The target was a putative restriction endonuclease domain-containing protein from Cyanophyceae (cyanobacteria), possibly just one domain of it. The site of interest lay mostly near its N-terminus, where an extended loop leads into a helix and short strands.

Target sequence: MIANPETLYLTPDEYLSCEEKSDIKHEYRQGEVYAVAGASNNHVLIAVNVITLLRNHLRGKGCRVYASDTKVKIESVNTYYYPDIAISCDERDRNLTQYICHPCLIIEVLSDSTEAFDRGDKFADYRRLESLKEYVLISQNTKRVDTFSKNEQEQWLLQSYQESEQLTLNTLEFSCLVSDIYEDITEPNE

Starting 64-residue minibinder: RLKVRLYPLRDDDDDDDDDDRYPVVVILEPDDDPDDDDDVGVYGTASTREELIEAAIEFTRRVL

In silico complex, binder last:
């Protein structure tokens, strides 16, 4: 499909300048912006559980845990995304203020409206980051976690974990019970 | 996700002396819902590229 010649191409600097002033989040890809809806309370609570577990594990180990207001820049596809959680152990990210470029692990908490994107095109773009070793998808509808881990052959291996199982994130030498991720979560009455 | 499409500022050949502002035309295309293409709106006016972009971004706040 030929692109519409009437539409404006936003530069990354224009996007970042406007995004700094905006009350809601927009993601950016190759000149286009996408407005992103806010998260539900359960989405936020799951993220808090994971951030707490990872922050405690990573204390003193030279890695930072970033929450949902930090952008990840994917330079090779001229893209900025907001993951729910990102981990960077790379010193080059420490001096950046508006985004990071070298996360080793990204975690998304799935919603019905975002699951196809998070599993598909978003993950495809994230895989362009040479630093990325693991990608984690946390379901809200069931208590299930999927991990994708990059091996030495550049292949991405899927592993699924149910509520009764122990989640392992080898990149961070981290393990927890899947049930701890869902601690204090209320099932939707819908 | 809502994709934001911006239209460029009007041609400088336009001889409208009463208002140095141009309408900001925003078309919001749902990323995964092809049935809803009536989210076209005019959100304010703009006289510069920077104003046009800022107005369009602000408009997304009002529709989400």
């Amino acid at each position: 499909m030929i692109a519409n010649p009437e539409t404006l191409y936003l530069t990354p600097d224009e996007y970042l300048s406007c995004e700094e002033k905006s009350d809601i989040k927009h993601e950016y890809r190759q000149g286009e912006v996408y407005a992103v809806a806010g998260a539900s309370n359960n989405h936020v609570l799951i993220a808090v559980n994971v951030i707490t577990l990872l922050r405690n594990h990573l204390r003193g180990k030279g890695c930072r845990v970033y929450a949902s207001d930090t952008k990840v820049k994917i330079e090779s596809v001229n893209t900025y995304y907001y993951p729910d959680i990102a981990i960077s152990c790379d010193e080059r990210d420490r001096n950046l203020t508006q985004y990071i470029c070298h996360p080793c692990l990204i975690i998304e908490v799935l919603s019905d409206s975002t699951e196809a994107f998070d599993r598909g095109d978003k993950f495809a773009d994230y895989r362009r980051l040479e630093s990325l070793k693991e990608y984690v998808l946390i379901s809200q509808n069931t208590k299930r976690v999927d991990t994708f881990s990059k091996n030495e052959q550049e292949q991405w291996l899927l592993q699924s974990y149910q509520e009764s199982e122990q989640l392992t994130l080898n990149t961070l030498e981290f393990s927890c019970l899947v049930s701890d991720i869902y601690e204090d979560i209320t099932e939707p009455n819908e | 996700r809502l994709k934001v499409r911006l239209y460029p500022l009007r041609d400088d050949d336009d001889d409208d002396d009463d208002d140095d502002r141009y309408p900001v035309v925003v078309i919001l295309e749902p990323d995964d819902d092809p049935d809803d293409d009536d989210d076209v709106g005019v959100y304010g006016t703009a006289s510069t590229r920077e104003e046009l972009i800022e107005a369009a971004i602000e408009f997304t706040r009002r529709v989400l």

Nothing was measured in the laboratory: every structure was computed, and every effect was judged from the modelled interface. Each trial altered the incumbent, the best design so far. Substituted residues always belong to the binder, and their contact partners to the target.

## Trial 1: positions 1 and 60

Arg1→Val changed the binder's first residue, and Thr60→Leu its helix. The starting design had no reliable docking pose, so neither position had known contacts. The pair was classed as reducing predicted affinity and was discarded. The variant also lacked a pose, leaving no structural explanation.

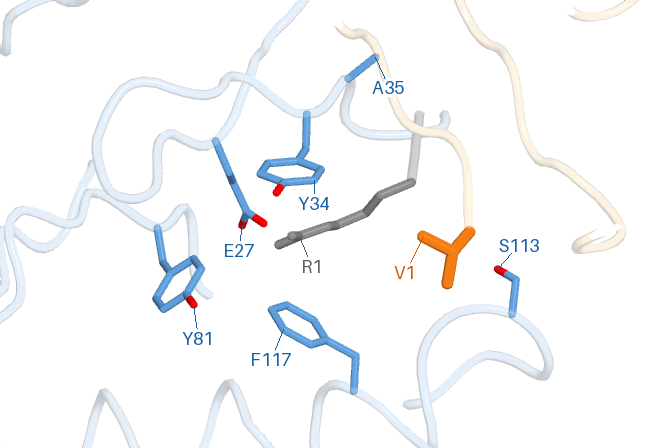
Arg1→Val with target residues including Glu27, Tyr34 and Phe117; the old side chain is gray, the new one orange and the target's residues blue. Dashes in these pictures mark polar contacts in a single prediction; the text counts only contacts that most of the models share.

## Trial 2: first strand and helix

Lys3→Leu, Leu6→Phe and Pro8→Lys altered the first strand, and Ile53→Ser the helix, again without known contacts. These substitutions were predicted to make the design bind worse. No trustworthy placement emerged to show why, and the starting design remained the incumbent.

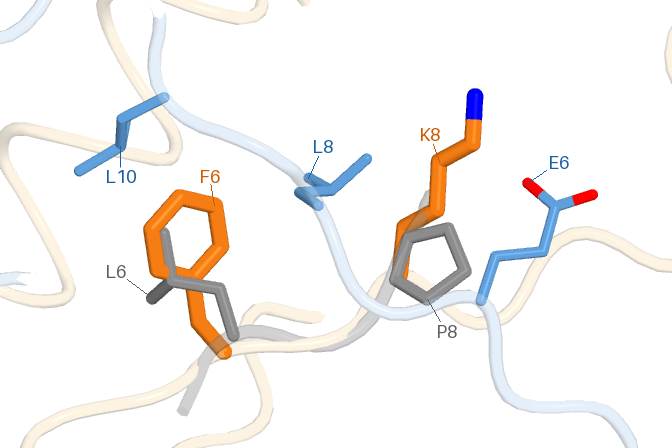
Leu6→Phe and Pro8→Lys with target Glu6, Leu8 and Leu10.

## Trial 3: positions 8 and 57

Pro8→Tyr in the strand and Ile57→Phe in the helix introduced aromatic rings into the still undocked design. With both in place, predicted binding was stronger, and this became the incumbent.

A pose now appeared. Phe57 nestled against target Leu10, Cys18, His26 and Val33, while Tyr8 only grazed Asn4, Pro5 and Glu6. The phenyl ring plausibly filled a largely hydrophobic pocket, though removing proline, which lacks a backbone NH, may also have helped the strand.

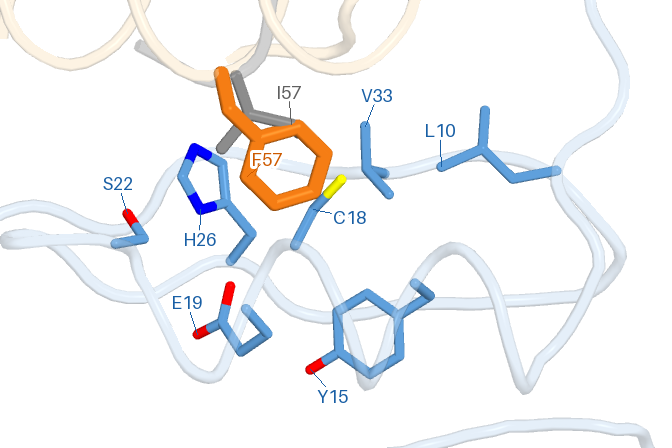
Ile57→Phe with target residues including Leu10, Cys18, His26 and Val33.

## Trial 4: positions 10, 14 and 60

Arg10→Glu and Asp14→Val lay in a loop, Thr60→Ser in the helix. Arg10 had brushed target Ala3 and Asn4, Asp14 had no lasting contact, and Thr60 had hydrogen-bonded to His26 while leaning on it and Ala35. In their presence, modelled binding appeared enhanced, and all three were kept.

Ser60 retained the hydrogen bond without the packing; the loop positions stayed peripheral. Elsewhere, binder Tyr8 met target Leu8, Arg61 met Ile24, and Glu50 formed a salt bridge with Lys21. The binder may have settled more snugly overall.

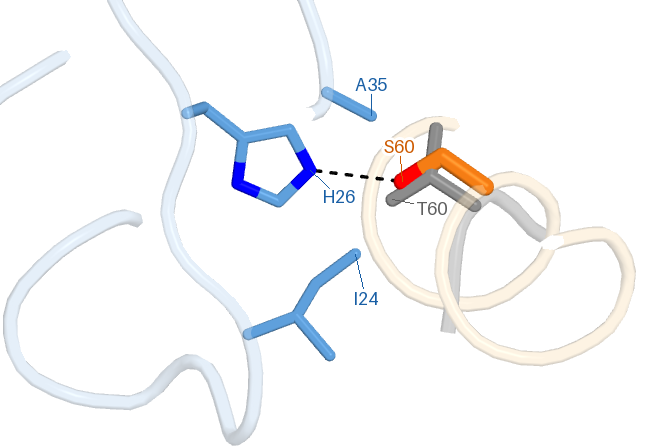
Thr60→Ser with target Ile24, His26 and Ala35.

## Trial 5: positions 7, 8, 10 and 58

The substitutions were Tyr7→Phe, Tyr8→Leu, Glu10→Asp and Glu58→Ala. Tyr7 had rested on target Pro5 and Glu6, and Tyr8 on Leu8; Glu10 had skimmed Ile2 and Asn4, and helical Glu58 had no steady partner. With these four, the binder's hold was expected to loosen, so they were dropped.

Phe7 lay against Ile2, Pro5 and Thr7, and binder Arg5 gained a hydrogen bond to Thr7. Binder Leu8 made a backbone hydrogen bond with Glu6 but left target Leu8. That lost hydrophobic cover may have outweighed the gains.

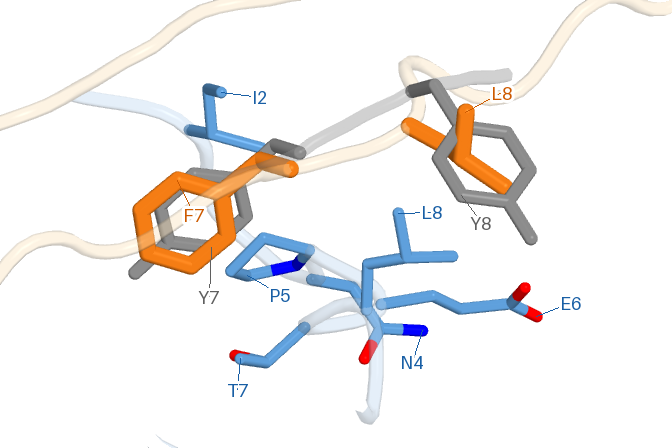
Tyr7→Phe and Tyr8→Leu with target Ile2 and Asn4 through Leu8.

## Trial 6: positions 9 and 57

Leu9→Ile changed a loop residue that scarcely reached target Met1. Phe57→Gln replaced the ring lying among Leu10, Cys18, Glu19, His26 and Val33. Together they pushed predicted binding sharply downward and were rejected. No reliable pose remained, probably because a flexible, polar amide was a poor replacement for the ring in that pocket.

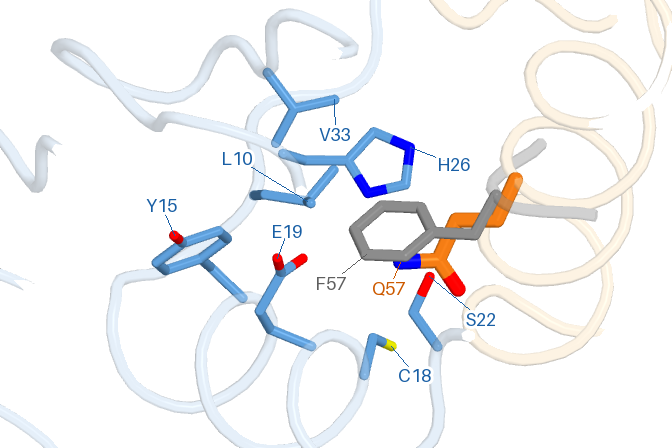
Phe57→Gln with target residues including Leu10, Cys18, His26 and Val33.

## Trial 7: positions 1 and 57

Arg1→Met replaced a residue that formed a salt bridge with target Glu27 and lay against Tyr34, Val36 and Phe117. Phe57→Trp enlarged the pocket ring. The combination was classed as lowering predicted affinity, and the incumbent stood.

Met1 kept only Tyr34 and Phe117. Trp57 reached Tyr15 and hydrogen-bonded to Glu19 and His26, but binder Glu50 and Glu54 lost their salt bridges to Lys21. The bulkier indole may have displaced the helix, although losing arginine could also account for the result.

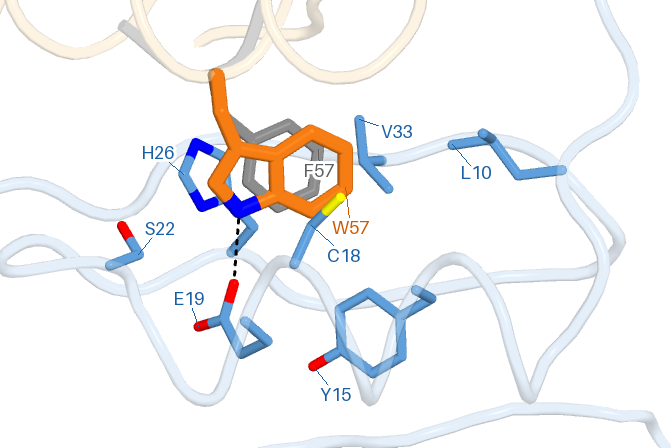
Phe57→Trp with target residues including Tyr15, Glu19 and His26.

## Trial 8: positions 4 and 53

Val4→Leu lengthened a strand residue that paired through its backbone with target Val33 and packed against it. Ile53→Val shortened a helix residue touching Leu10, Glu14 and Cys18. These substitutions were predicted to make the design bind worse and were set aside.

Leu4 preserved both interactions. Val53 no longer reached Glu14, and the bridge from binder Glu50 to Lys21 disappeared, suggesting that valine underfilled the space against the target's helix.

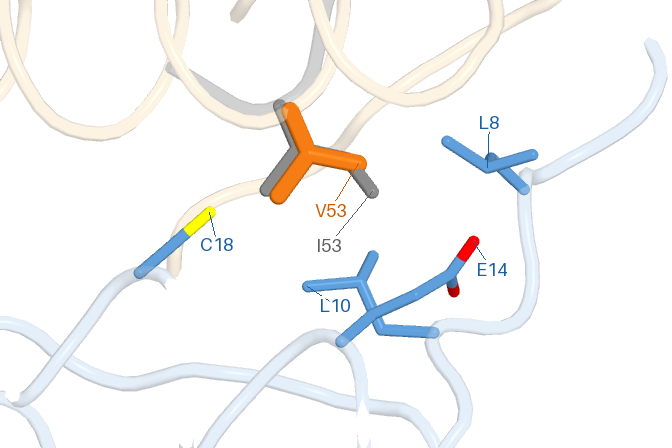
Ile53→Val with target Leu8, Leu10, Glu14 and Cys18.

## Trial 9: positions 1 and 10

Arg1→His replaced the partner of target Glu27, Tyr34, Val36 and Phe117, while Glu10→Asp shortened a residue grazing Ile2 and Asn4. With these in place, predicted binding was far weaker, and neither was kept.

The binder could no longer be placed reliably. Asp10 had been compatible with docking in trial 5, so suspicion fell on histidine, which lacks arginine's reach and is usually uncharged.

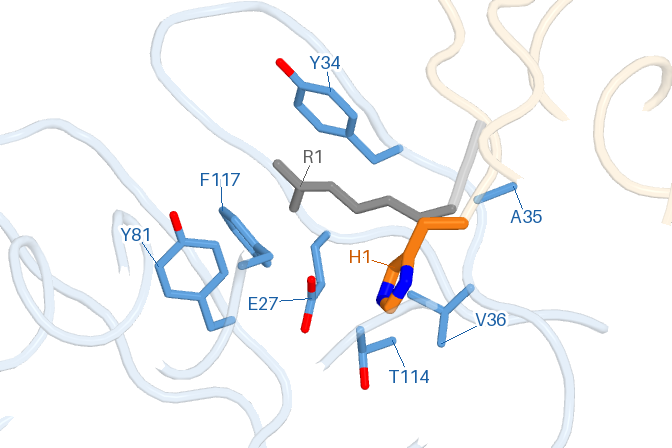
Arg1→His with target residues including Glu27, Tyr34 and Phe117.

## Trial 10: positions 1, 2 and 11

Arg1→Tyr was combined with Leu2→Met and Asp11→Arg. Arg1 had the contacts just described, Leu2 paired through its backbone with target Ala35, and Asp11 just reached Ile2. In their presence, modelled binding appeared diminished, and the incumbent stayed. The pose became uncertain; a rigid ring may have suited position 1 less than a flexible chain, but the cause was not isolated.

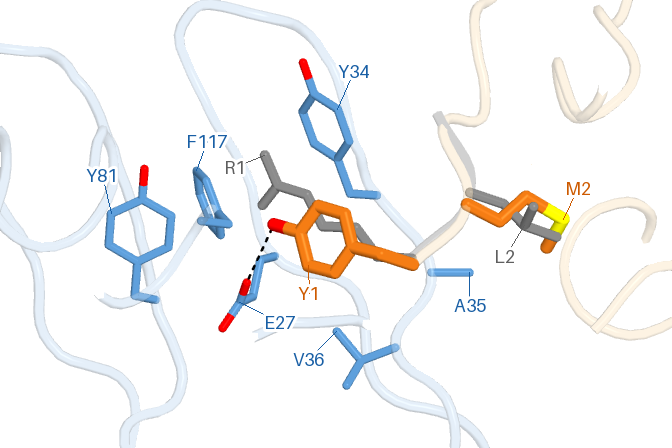
Arg1→Tyr and Leu2→Met with target residues including Glu27, Tyr34 and Ala35.

## Trial 11: positions 7, 22, 25 and 52

This trial combined Tyr7→His, Tyr22→Val, Val25→Arg and Leu52→Phe. Tyr7 had touched target Pro5 and Glu6, and helical Leu52 had touched Leu8; the other two, in the second strand, had no steady partners. With this set, the hold was expected to tighten, and it became the incumbent.

His7 lay against Pro5 and Thr7 and hydrogen-bonded to Thr7, while Phe52 stayed on target Leu8. Val22 and Arg25 still had no steady partners. Both the polar bond and the broader hydrophobic ring could have contributed.

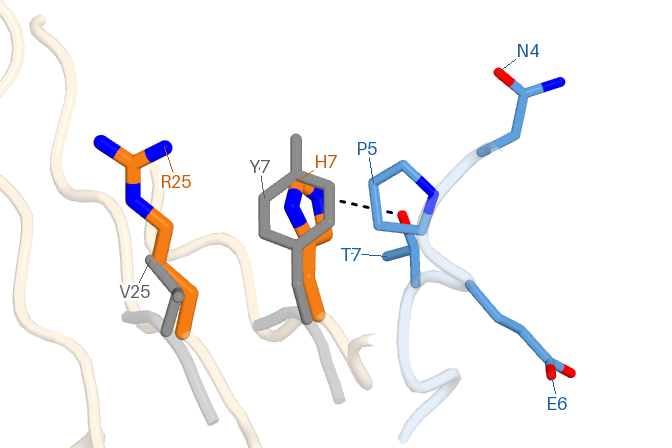
Tyr7→His and Val25→Arg, with target Asn4, Pro5, Glu6 and Thr7.

## Trial 12: positions 31 and 62

Asp31→Ala changed a loop residue resting on target Tyr34, and Arg62→Glu a helix residue without lasting contacts. The pair pushed predicted binding upward and was carried forward.

Ala31 still rested on Tyr34, Glu62 gained no partner, and binder Arg1 lost its salt bridge to Glu27. The contacts did not explain the gain, though a methyl group might suit an aromatic neighbor better than a carboxylate.

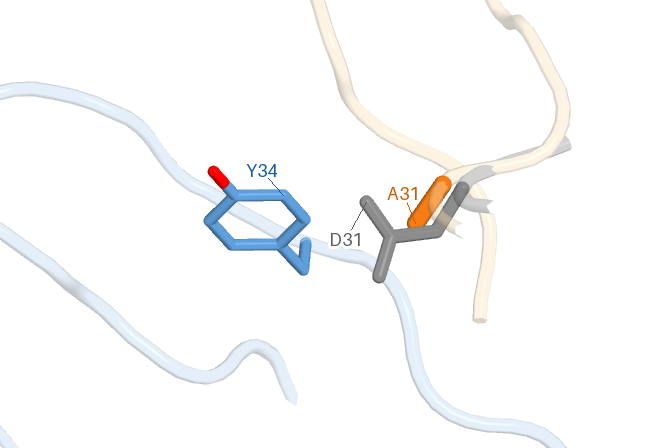
Asp31→Ala with target Tyr34.

## Trial 13: positions 3, 34, 35 and 61

The substitutions were Lys3→Pro, Pro34→Asp, Asp35→Asn and Arg61→Lys. Lys3 had lain against target Glu32 and Tyr34, forming a salt bridge with Glu32, and Arg61 against Ile24. The two loop residues had no steady contacts. The set was classed as greatly reducing predicted affinity and was discarded.

No dependable pose survived. Proline was the likeliest cause, since it removed the charge and could distort the strand paired with the target.

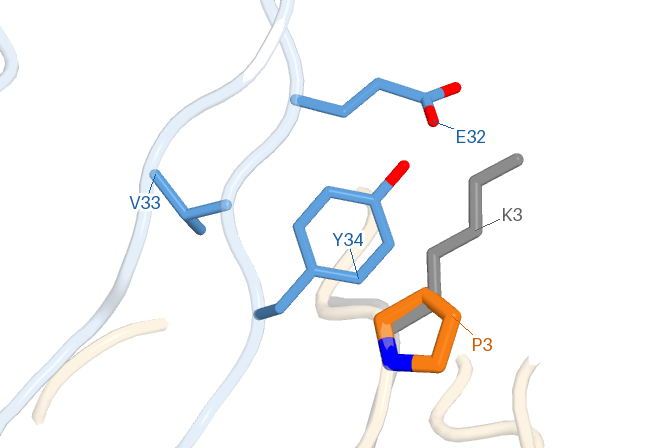
Lys3→Pro with target Glu32, Val33 and Tyr34.

## Trial 14: positions 31, 49 and 50

Ala31→Ile enlarged the residue on target Tyr34, while Arg49→Ala and Glu50→Lys altered the helix. Arg49 had touched Leu8, hydrogen-bonded to the Tyr9 backbone and formed a salt bridge with Glu14; Glu50 had paired with Lys21. These substitutions were predicted to make the design bind far worse and were rejected.

Docking became unreliable, plausibly because both salt bridges were removed and Lys50 would face a like charge.

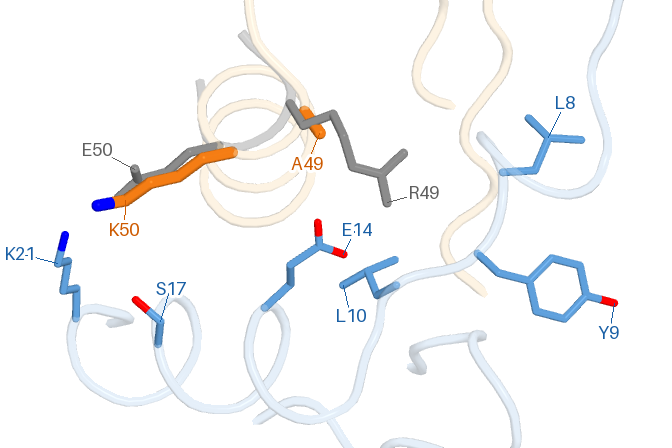
Arg49→Ala and Glu50→Lys with target residues including Tyr9, Glu14 and Lys21.

## Trial 15: positions 5, 31 and 64

Arg5→Met, Ala31→Glu and Leu64→Phe each changed a contacting residue. Arg5 had packed against and hydrogen-bonded to target Thr7, Ala31 had touched Tyr34, and Leu64 had sat among Ile24, Ala35, Val36 and Ala37. With these in place, predicted binding was far weaker, and the incumbent stood.

The model found no convincing pose. A lost hydrogen bond, a restored negative charge or crowding by the ring could each have been responsible.

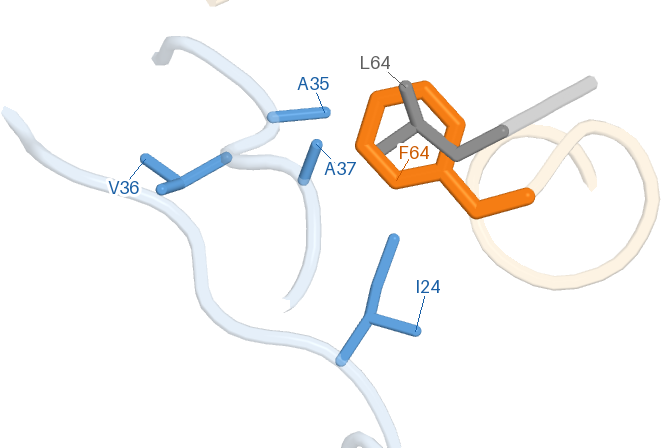
Leu64→Phe with target Ile24, Ala35, Val36 and Ala37.

The best design came from trial 12 and also carried the substitutions of trials 3, 4 and 11. It was predicted to bind far better than the starting design, with a confidently modelled interface.

Final sequence: RLKVRLHYLEDDDVDDDDDDRVPVRVILEPADDPDDDDDVGVYGTASTREEFIEAAFEFSREVL

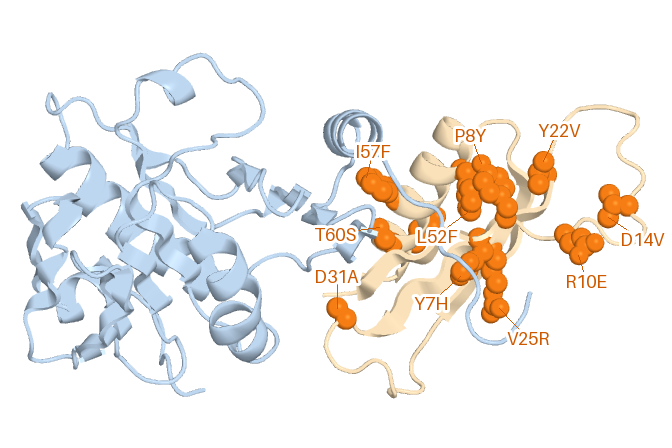
The whole final complex, with the target pale blue, the binder pale orange and side chains that differ from the start as orange spheres.

Since substitutions always came in groups, preferences at single positions remained inferences. The predictions favored an unbroken first strand, with binder Leu2, Val4 and Leu6 pairing through their backbones with target Ala35, Val33 and Leu8. Along it, they favored a long, flexible Arg1 on Tyr34 and Phe117, a positive Lys3 beside Glu32, and hydrogen-bonding Arg5 and His7 near Glu6 and Thr7.

The favored hydrophobic contacts centered on binder Phe57, among target Leu10, Cys18, His26 and Val33. Ile53 packed beside it, aromatic Tyr8 and Phe52 covered target Leu8, Leu64 sat by Ile24, and a small, neutral Ala31 met Tyr34. Complementary polar groups completed the interface: binder Arg49 for Glu14, Glu50 and Glu54 for Lys21, and Ser60 for His26.

The predictions argued against proline in the pairing strand, a polar or oversized residue at 57, a smaller one at 53, rings at 1, and removing or reversing the charges facing the target's helix.